Q: The target is thioredoxin from Candidatus Berkelbacteria: MKENVTLLDFWAAWCGPCKIMHPVIEELEHEFAGKVRVVKVNVDEPTSQKMVEQYQVGAMPTYIVEKDGNVVVQYVGTQSKRTLVEALNKALD

The starting binder is a nanobody: QVQLVESGGALVQPGGSLRLSCAASGFTFSNSYSRWYRQAPGKEREWVAGMSGSGKYKSYEDSVKGRFTISRDDARNTVYLQMNSLKPEDTAVYYCNVIGDLEYWGQGTQVTVSS

How does it sit?

A: All structures and binding outcomes here come from computation, not experiment. Numbering runs sequentially along each chain, with no antibody scheme. The binder's CDR2 lies against the target helix carrying Glu26, Glu27 and His30, while Tyr33 of CDR1 meets target Glu29. CDR3 reaches the target's Arg37 to Lys40 strand, plus Thr47 and Ser48. In the binder's framework, Tyr37 hydrogen-bonds to target Glu3, and Trp47 rests on target Ala33 and Gly34.

Q: The first step is Y57V. Binder Tyr57 lies against target Glu26, Glu27 and His30. Is complex formation predicted to be favoured or disfavoured?

A: Strongly disfavoured, with no reliable pose predicted. Valine is probably too short to cover the helix surface that the ring spans.

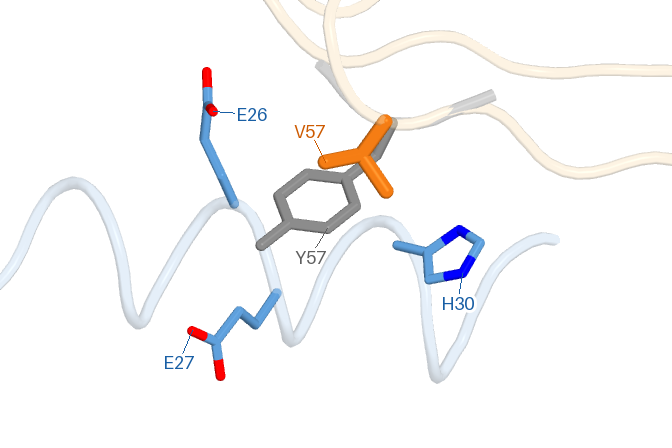
Y57V overlaid on the earlier pose near Glu26, Glu27 and His30, with the old side chain gray, the new one orange and target residues blue. These views use one predicted model apiece and draw its polar contacts as dashes; a bond that most other predictions lack is treated as absent in the text.

Q: Binder Arg35 forms a salt bridge with target Glu3 but sits near target Arg37, Ser59 hydrogen-bonds to target His30, and Leu102 rests on target Thr47. Would binding be better or worse after R35Q/S59R/L102Y?

A: Worse, in the prediction. Arg59 and Tyr102 hydrogen-bond to the target backbone, but Gln35 gives up the salt bridge, and Arg59 loses the His30 side-chain bond and approaches target Lys35. Lost pairings and charge repulsion may both contribute.

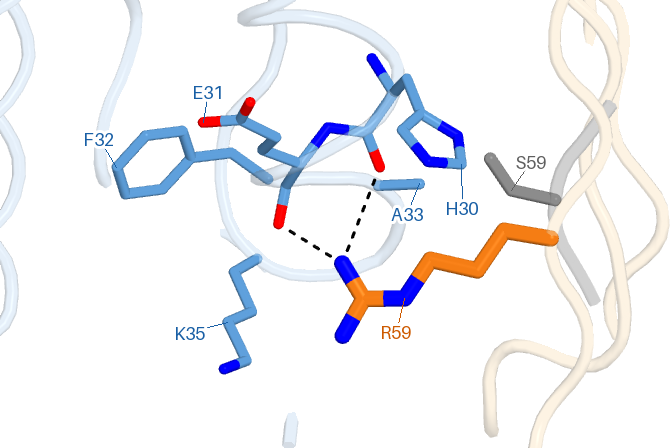
S59R beside target His30, Glu31, Ala33 and Lys35.

Q: Binder Tyr33 leans on target Glu29, while Asn31 and Lys58 only graze target Lys40 and His30. Does N31D/Y33R/K58T improve the interface?

A: No, predicted binding worsens. Arg33 gains a salt bridge to Glu29 and a bond to the target's Val38 backbone, while Asp31 makes no lasting contact. Charge pairing may not replace the ring, though no mutation is isolated.

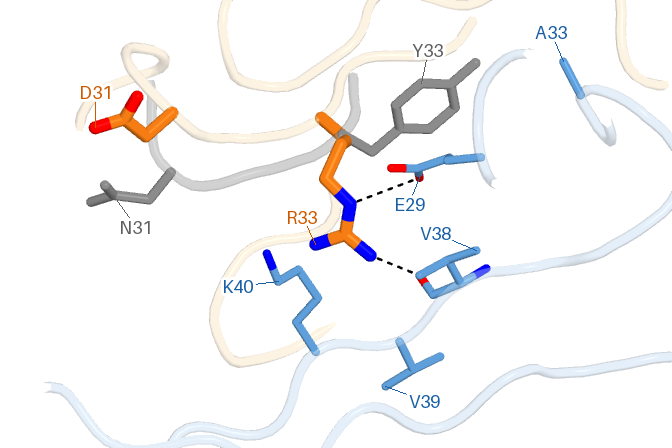
Y33R and N31D near target Glu29, Val38 and Lys40.

Q: Binder Ser52 sits against target Glu26, Gly53 brushes it, and Gly100 brushes target Val39 and Lys40. Does S52A/G53Y/G100S gain or lose affinity?

A: It is predicted to lose a great deal, and has no dependable pose. Removing a hydroxyl or replacing a glycine with a bulky ring could upset CDR2.

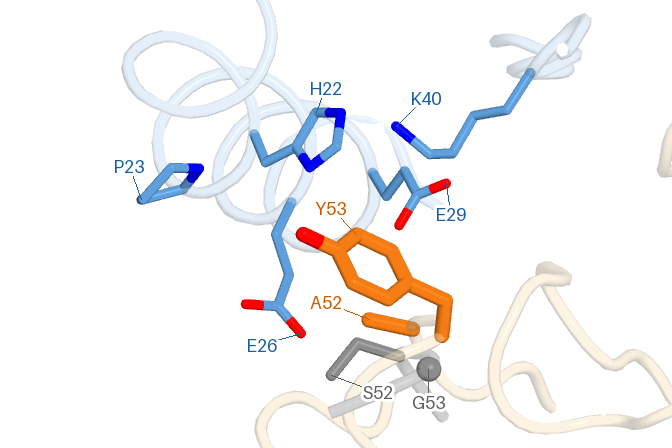
G53Y and S52A near target His22, Glu26 and Glu29.

Q: N31Y/R35K/S52N changes the binder's contacts with target Lys40, Glu3 and Glu26, respectively. Is the complex favoured?

A: It is heavily disfavoured in the model. Lys35 keeps the salt bridge and the other two contacts persist, so the contacts leave this drop unexplained.

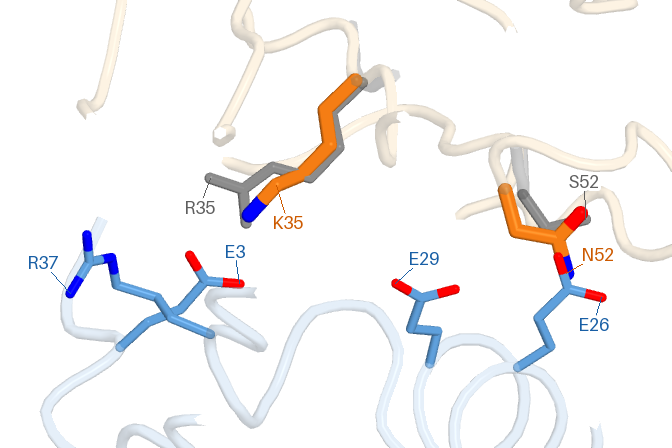
R35K and S52N with target Glu3, Glu26 and Arg37.

Q: Binder Asp101 hydrogen-bonds to target Thr47 and Ser48, and pairs backbone to backbone with target Lys40. Better or worse after D101E?

A: Worse, by prediction. Glu101 rests on target Val41 and loses those bonds. The charge is unchanged, so the extra carbon probably puts the carboxylate out of position.

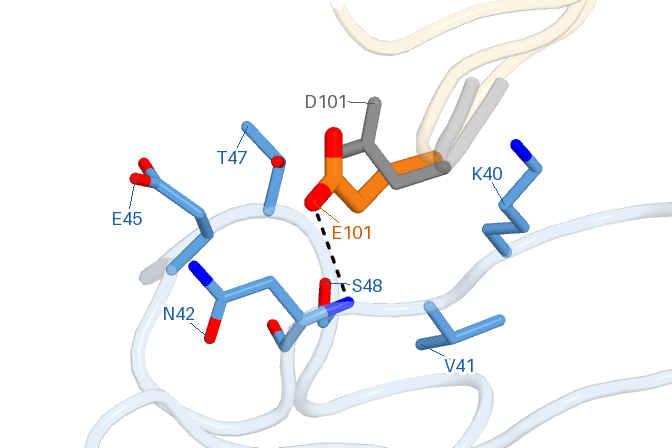
D101E among target Lys40, Val41, Thr47 and Ser48.

Q: Does Y33H, replacing the binder tyrosine against target Glu29, improve complementarity?

A: No, computed binding worsens sharply. His33 still meets Glu29, and new hydrogen bonds appear elsewhere, so the contacts give no clear cause. Tyrosine's size or hydroxyl may matter.

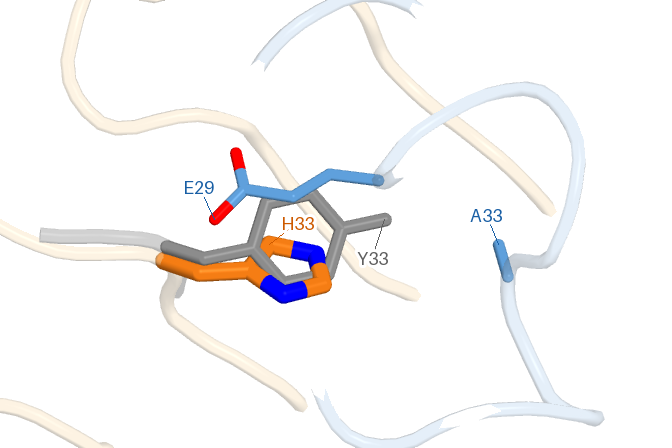
Y33H beside target Glu29 and Ala33.

Q: Y33F/Y57Q/L102S replaces the binder side chains lying on target Glu29, the Glu26 to His30 stretch and Thr47. Is affinity gained or lost?

A: The predicted loss is large, with no trustworthy pose. Removing the Tyr57 ring is a plausible cause, given Y57V, but the other mutations may add to it.

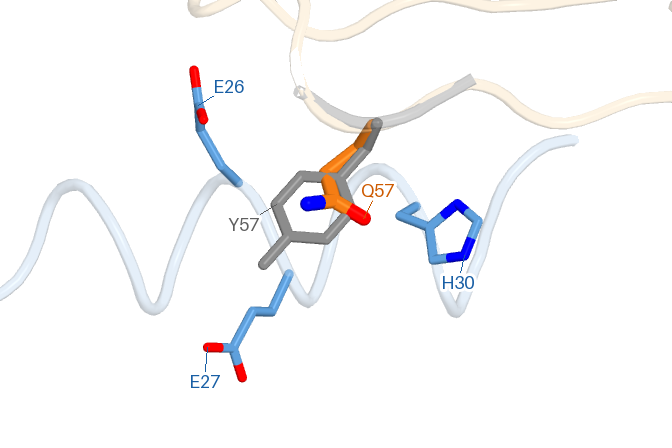
Y57Q overlaid on the earlier pose by target Glu26, Glu27 and His30.

Q: Binder Lys58 and Gly100 make only glancing contacts, whereas Asp101 bonds to target Lys40, Thr47 and Ser48. Does K58T/G100S/D101Y favour the complex?

A: It disfavours it in the prediction. Ser100 takes over the Lys40 backbone bond, and Tyr101 bonds to the Thr47 backbone and covers target Thr47, Ser48 and Met51. That pocket may still prefer a short polar group.

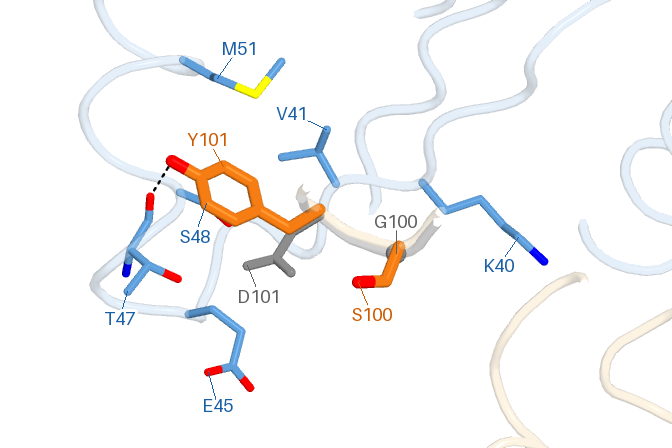
D101Y and G100S near target Lys40, Thr47, Ser48 and Met51.

Q: Would S52T, at the binder serine against target Glu26, bind better or worse?

A: Better, as modelled, so it becomes the current lead. Thr52 meets the same glutamate. It keeps the hydroxyl and adds a methyl, which may fill space or steady the loop.

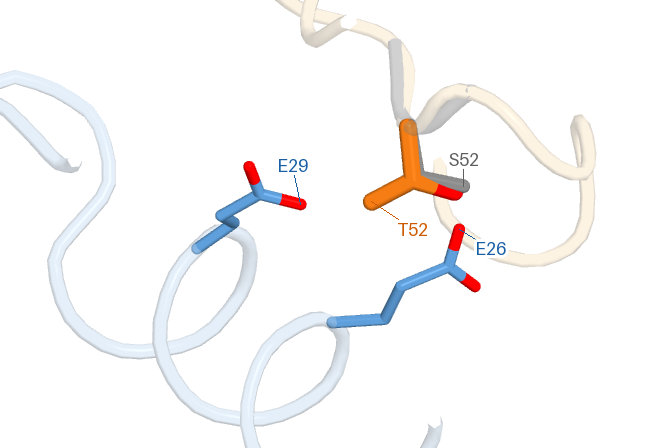
S52T beside target Glu26 and Glu29.

Q: In this lead, Gly53 grazes target Glu26, Ile99 lies on target Arg37 and Val39, and Asp101 bonds to target Thr47 and Ser48. Does G53H/I99Y/D101E improve the fit?

A: No, predicted binding falls steeply. His53 bonds to target Lys40 and Tyr99 keeps isoleucine's partners, but Glu101 loses the Thr47 bond. D101E was unfavourable alone, and the added bulk may compound it.

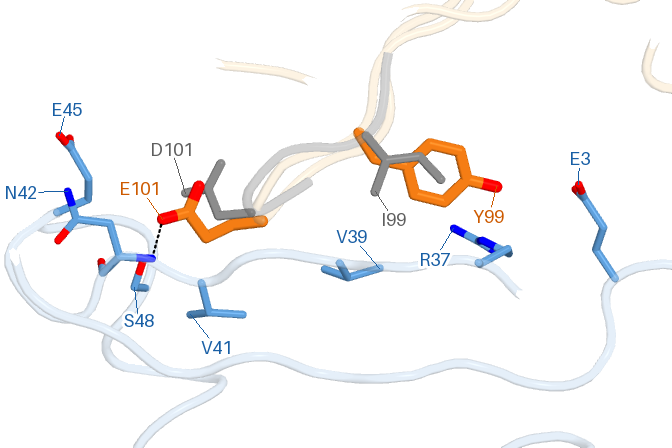
D101E and I99Y near target Arg37, Val39, Val41 and Ser48.

Q: Binder Tyr33 meets target Glu29, and Thr52 and Gly53 adjoin target Glu26. Does Y33N/T52G/G53R gain or lose affinity?

A: It is expected to lose heavily, and no convincing pose emerges. Two side chains that rest on the helix shrink or vanish together, probably removing much of its support.

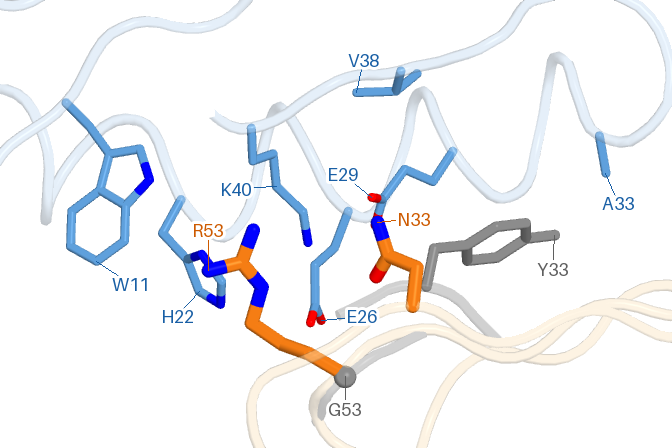
Y33N and G53R overlaid on the earlier pose near target Glu26, Glu29 and Lys40.

Q: Binder Ser59 hydrogen-bonds to target His30. Is the complex favoured by S59N?

A: It is strongly disfavoured in the model. Asn59 bonds to both the side chain and backbone of His30 and touches target Ala33, so the contacts don't account for it. The spot may simply suit a smaller residue.

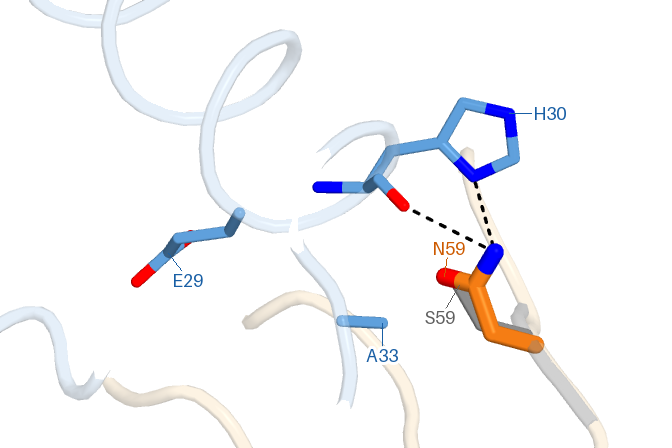
S59N beside target His30 and Ala33.

Q: Binder Phe29 has no lasting target contact, Thr52 sits on target Glu26, and Lys58 skims target His30. Better or worse after F29I/T52S/K58T?

A: Much worse, according to the prediction. Ser52 hydrogen-bonds to Glu26, but binder Asp101 loses its bond to target Ser48. Undoing S52T probably costs something, and Phe29 may support CDR1 from within.

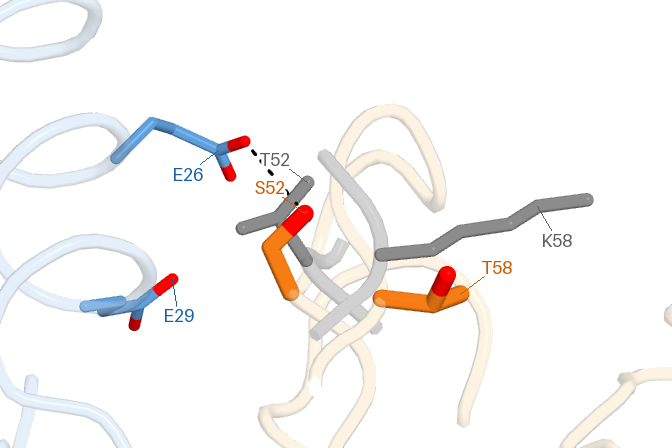
T52S and K58T, with target Glu26 and Glu29.

Q: Binder Lys56 has no stable contact with the target. Does K56N improve complementarity?

A: No, predicted binding is about unchanged, and the current lead stays. Asn56 only brushes target Glu26, suggesting a peripheral position.

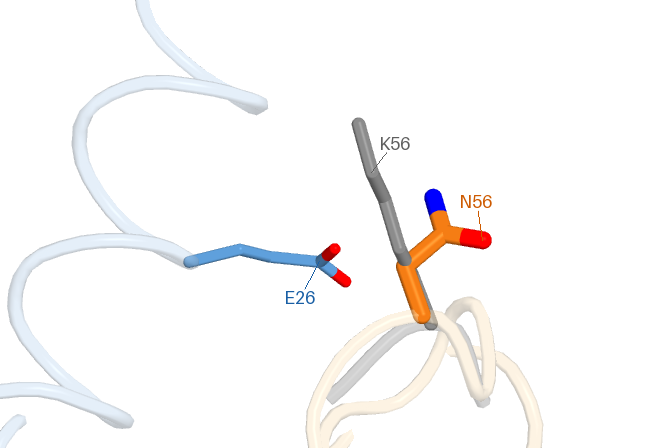
K56N near target Glu26.

Q: Binder Ser32 grazes target Lys40, Arg35 pairs with target Glu3, and Gly100 grazes target Val39 and Lys40. Does S32A/R35K/G100R gain or lose affinity?

A: It gains predicted affinity and becomes the current lead, keeping Thr52. Ala32 has no lasting contact, Lys35 loses the salt bridge, and binder Asp101 settles against target Ser48. Arg100 just reaches target Glu45, where opposite charges may help, but no single mutation can take the credit.

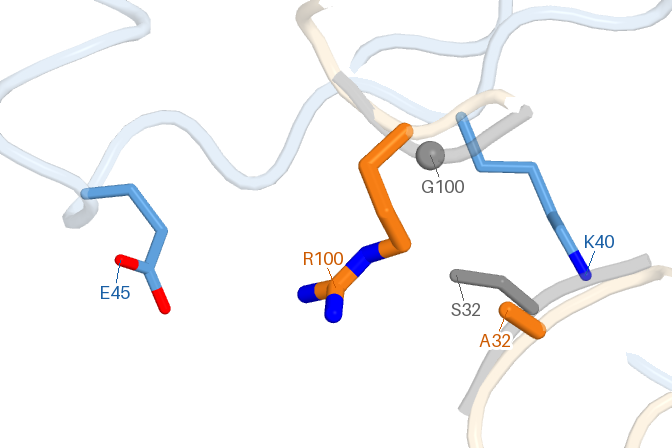
G100R and S32A near target Lys40 and Glu45.

Q: Binder Ser54 hydrogen-bonds to target Glu26, Arg100 skims target Val39, Lys40 and Glu45, and Glu103 pairs with target Arg37. Does S54R/R100Y/E103D favour the complex?

A: It is greatly disfavoured in the prediction. Arg54 and Asp103 both form salt bridges, while Tyr100 makes only faint contacts. Binder Ser59 loses its bond to the target's His30 backbone and Asp101 no longer rests on Ser48, hinting that the pose shifts.

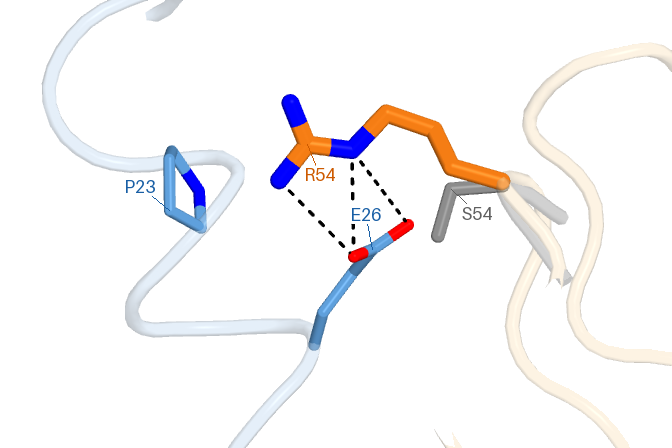
S54R beside target Pro23 and Glu26.

Q: Binder Asn31 and Gly53 lightly touch target Lys40 and Glu26, and Tyr33 leans on target Glu29. Better or worse after N31R/Y33F/G53K?

A: Worse, as computed. Phe33 still meets Glu29, but neither new positive side chain finds a salt bridge. The missing tyrosine hydroxyl or the lost glycine could be responsible.

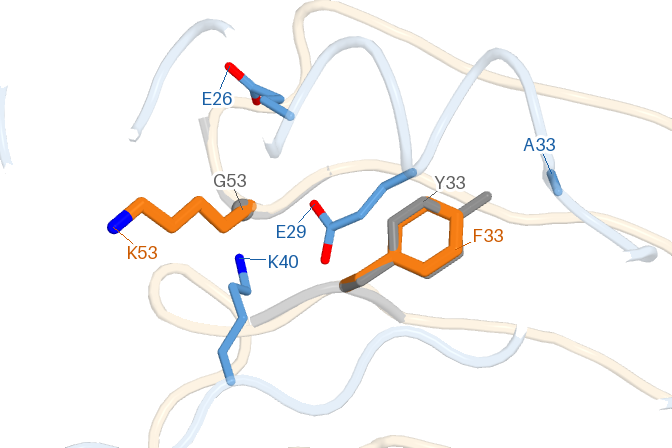
Y33F and G53K near target Glu26, Glu29 and Lys40.

Q: Which design is best overall?

A: The one carrying S32A/R35K/S52T/G100R, with a confidently modelled interface and better predicted binding than the start: QVQLVESGGALVQPGGSLRLSCAASGFTFSNAYSKWYRQAPGKEREWVAGMTGSGKYKSYEDSVKGRFTISRDDARNTVYLQMNSLKPEDTAVYYCNVIRDLEYWGQGTQVTVSS

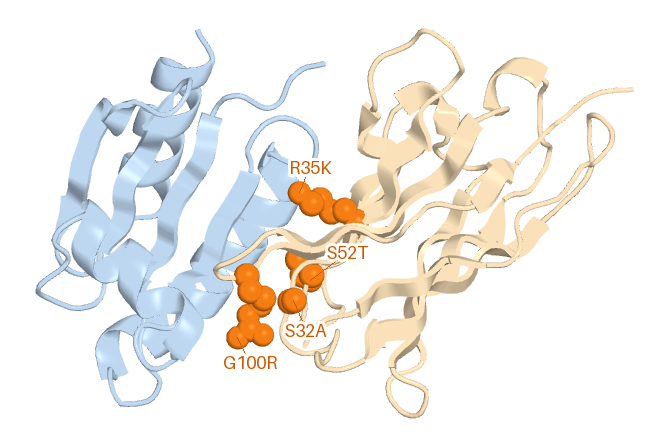
The final complex, with the target pale blue, the binder pale orange and side chains that differ from the start as orange spheres.

Q: What does this target want from a binder?

A: Along the target's Glu26 to His30 stretch, the predictions favour tyrosines at binder positions 33 and 57, threonine at 52 and serine at 59. At target Thr47 and Ser48, they favour the short carboxylate of Asp101. Single mutations support each of these choices.

The best design also keeps Ser54 on target Glu26, Ile99 on target Arg37 and Val39, Glu103 paired with that arginine, and framework Tyr37 and Trp47 on the target, though none was tested alone. Ala32, Lys35 and Arg100 are favoured as a set, and position 56 tolerates asparagine.

The predictions argue against shrinking either helix-facing tyrosine or enlarging Ser59 or Asp101. Every variant replacing Gly53 also fared worse, though always alongside other mutations. Extra hydrogen bonds and salt bridges often came with weaker predicted binding, so side-chain size and fit appear to be the better guide.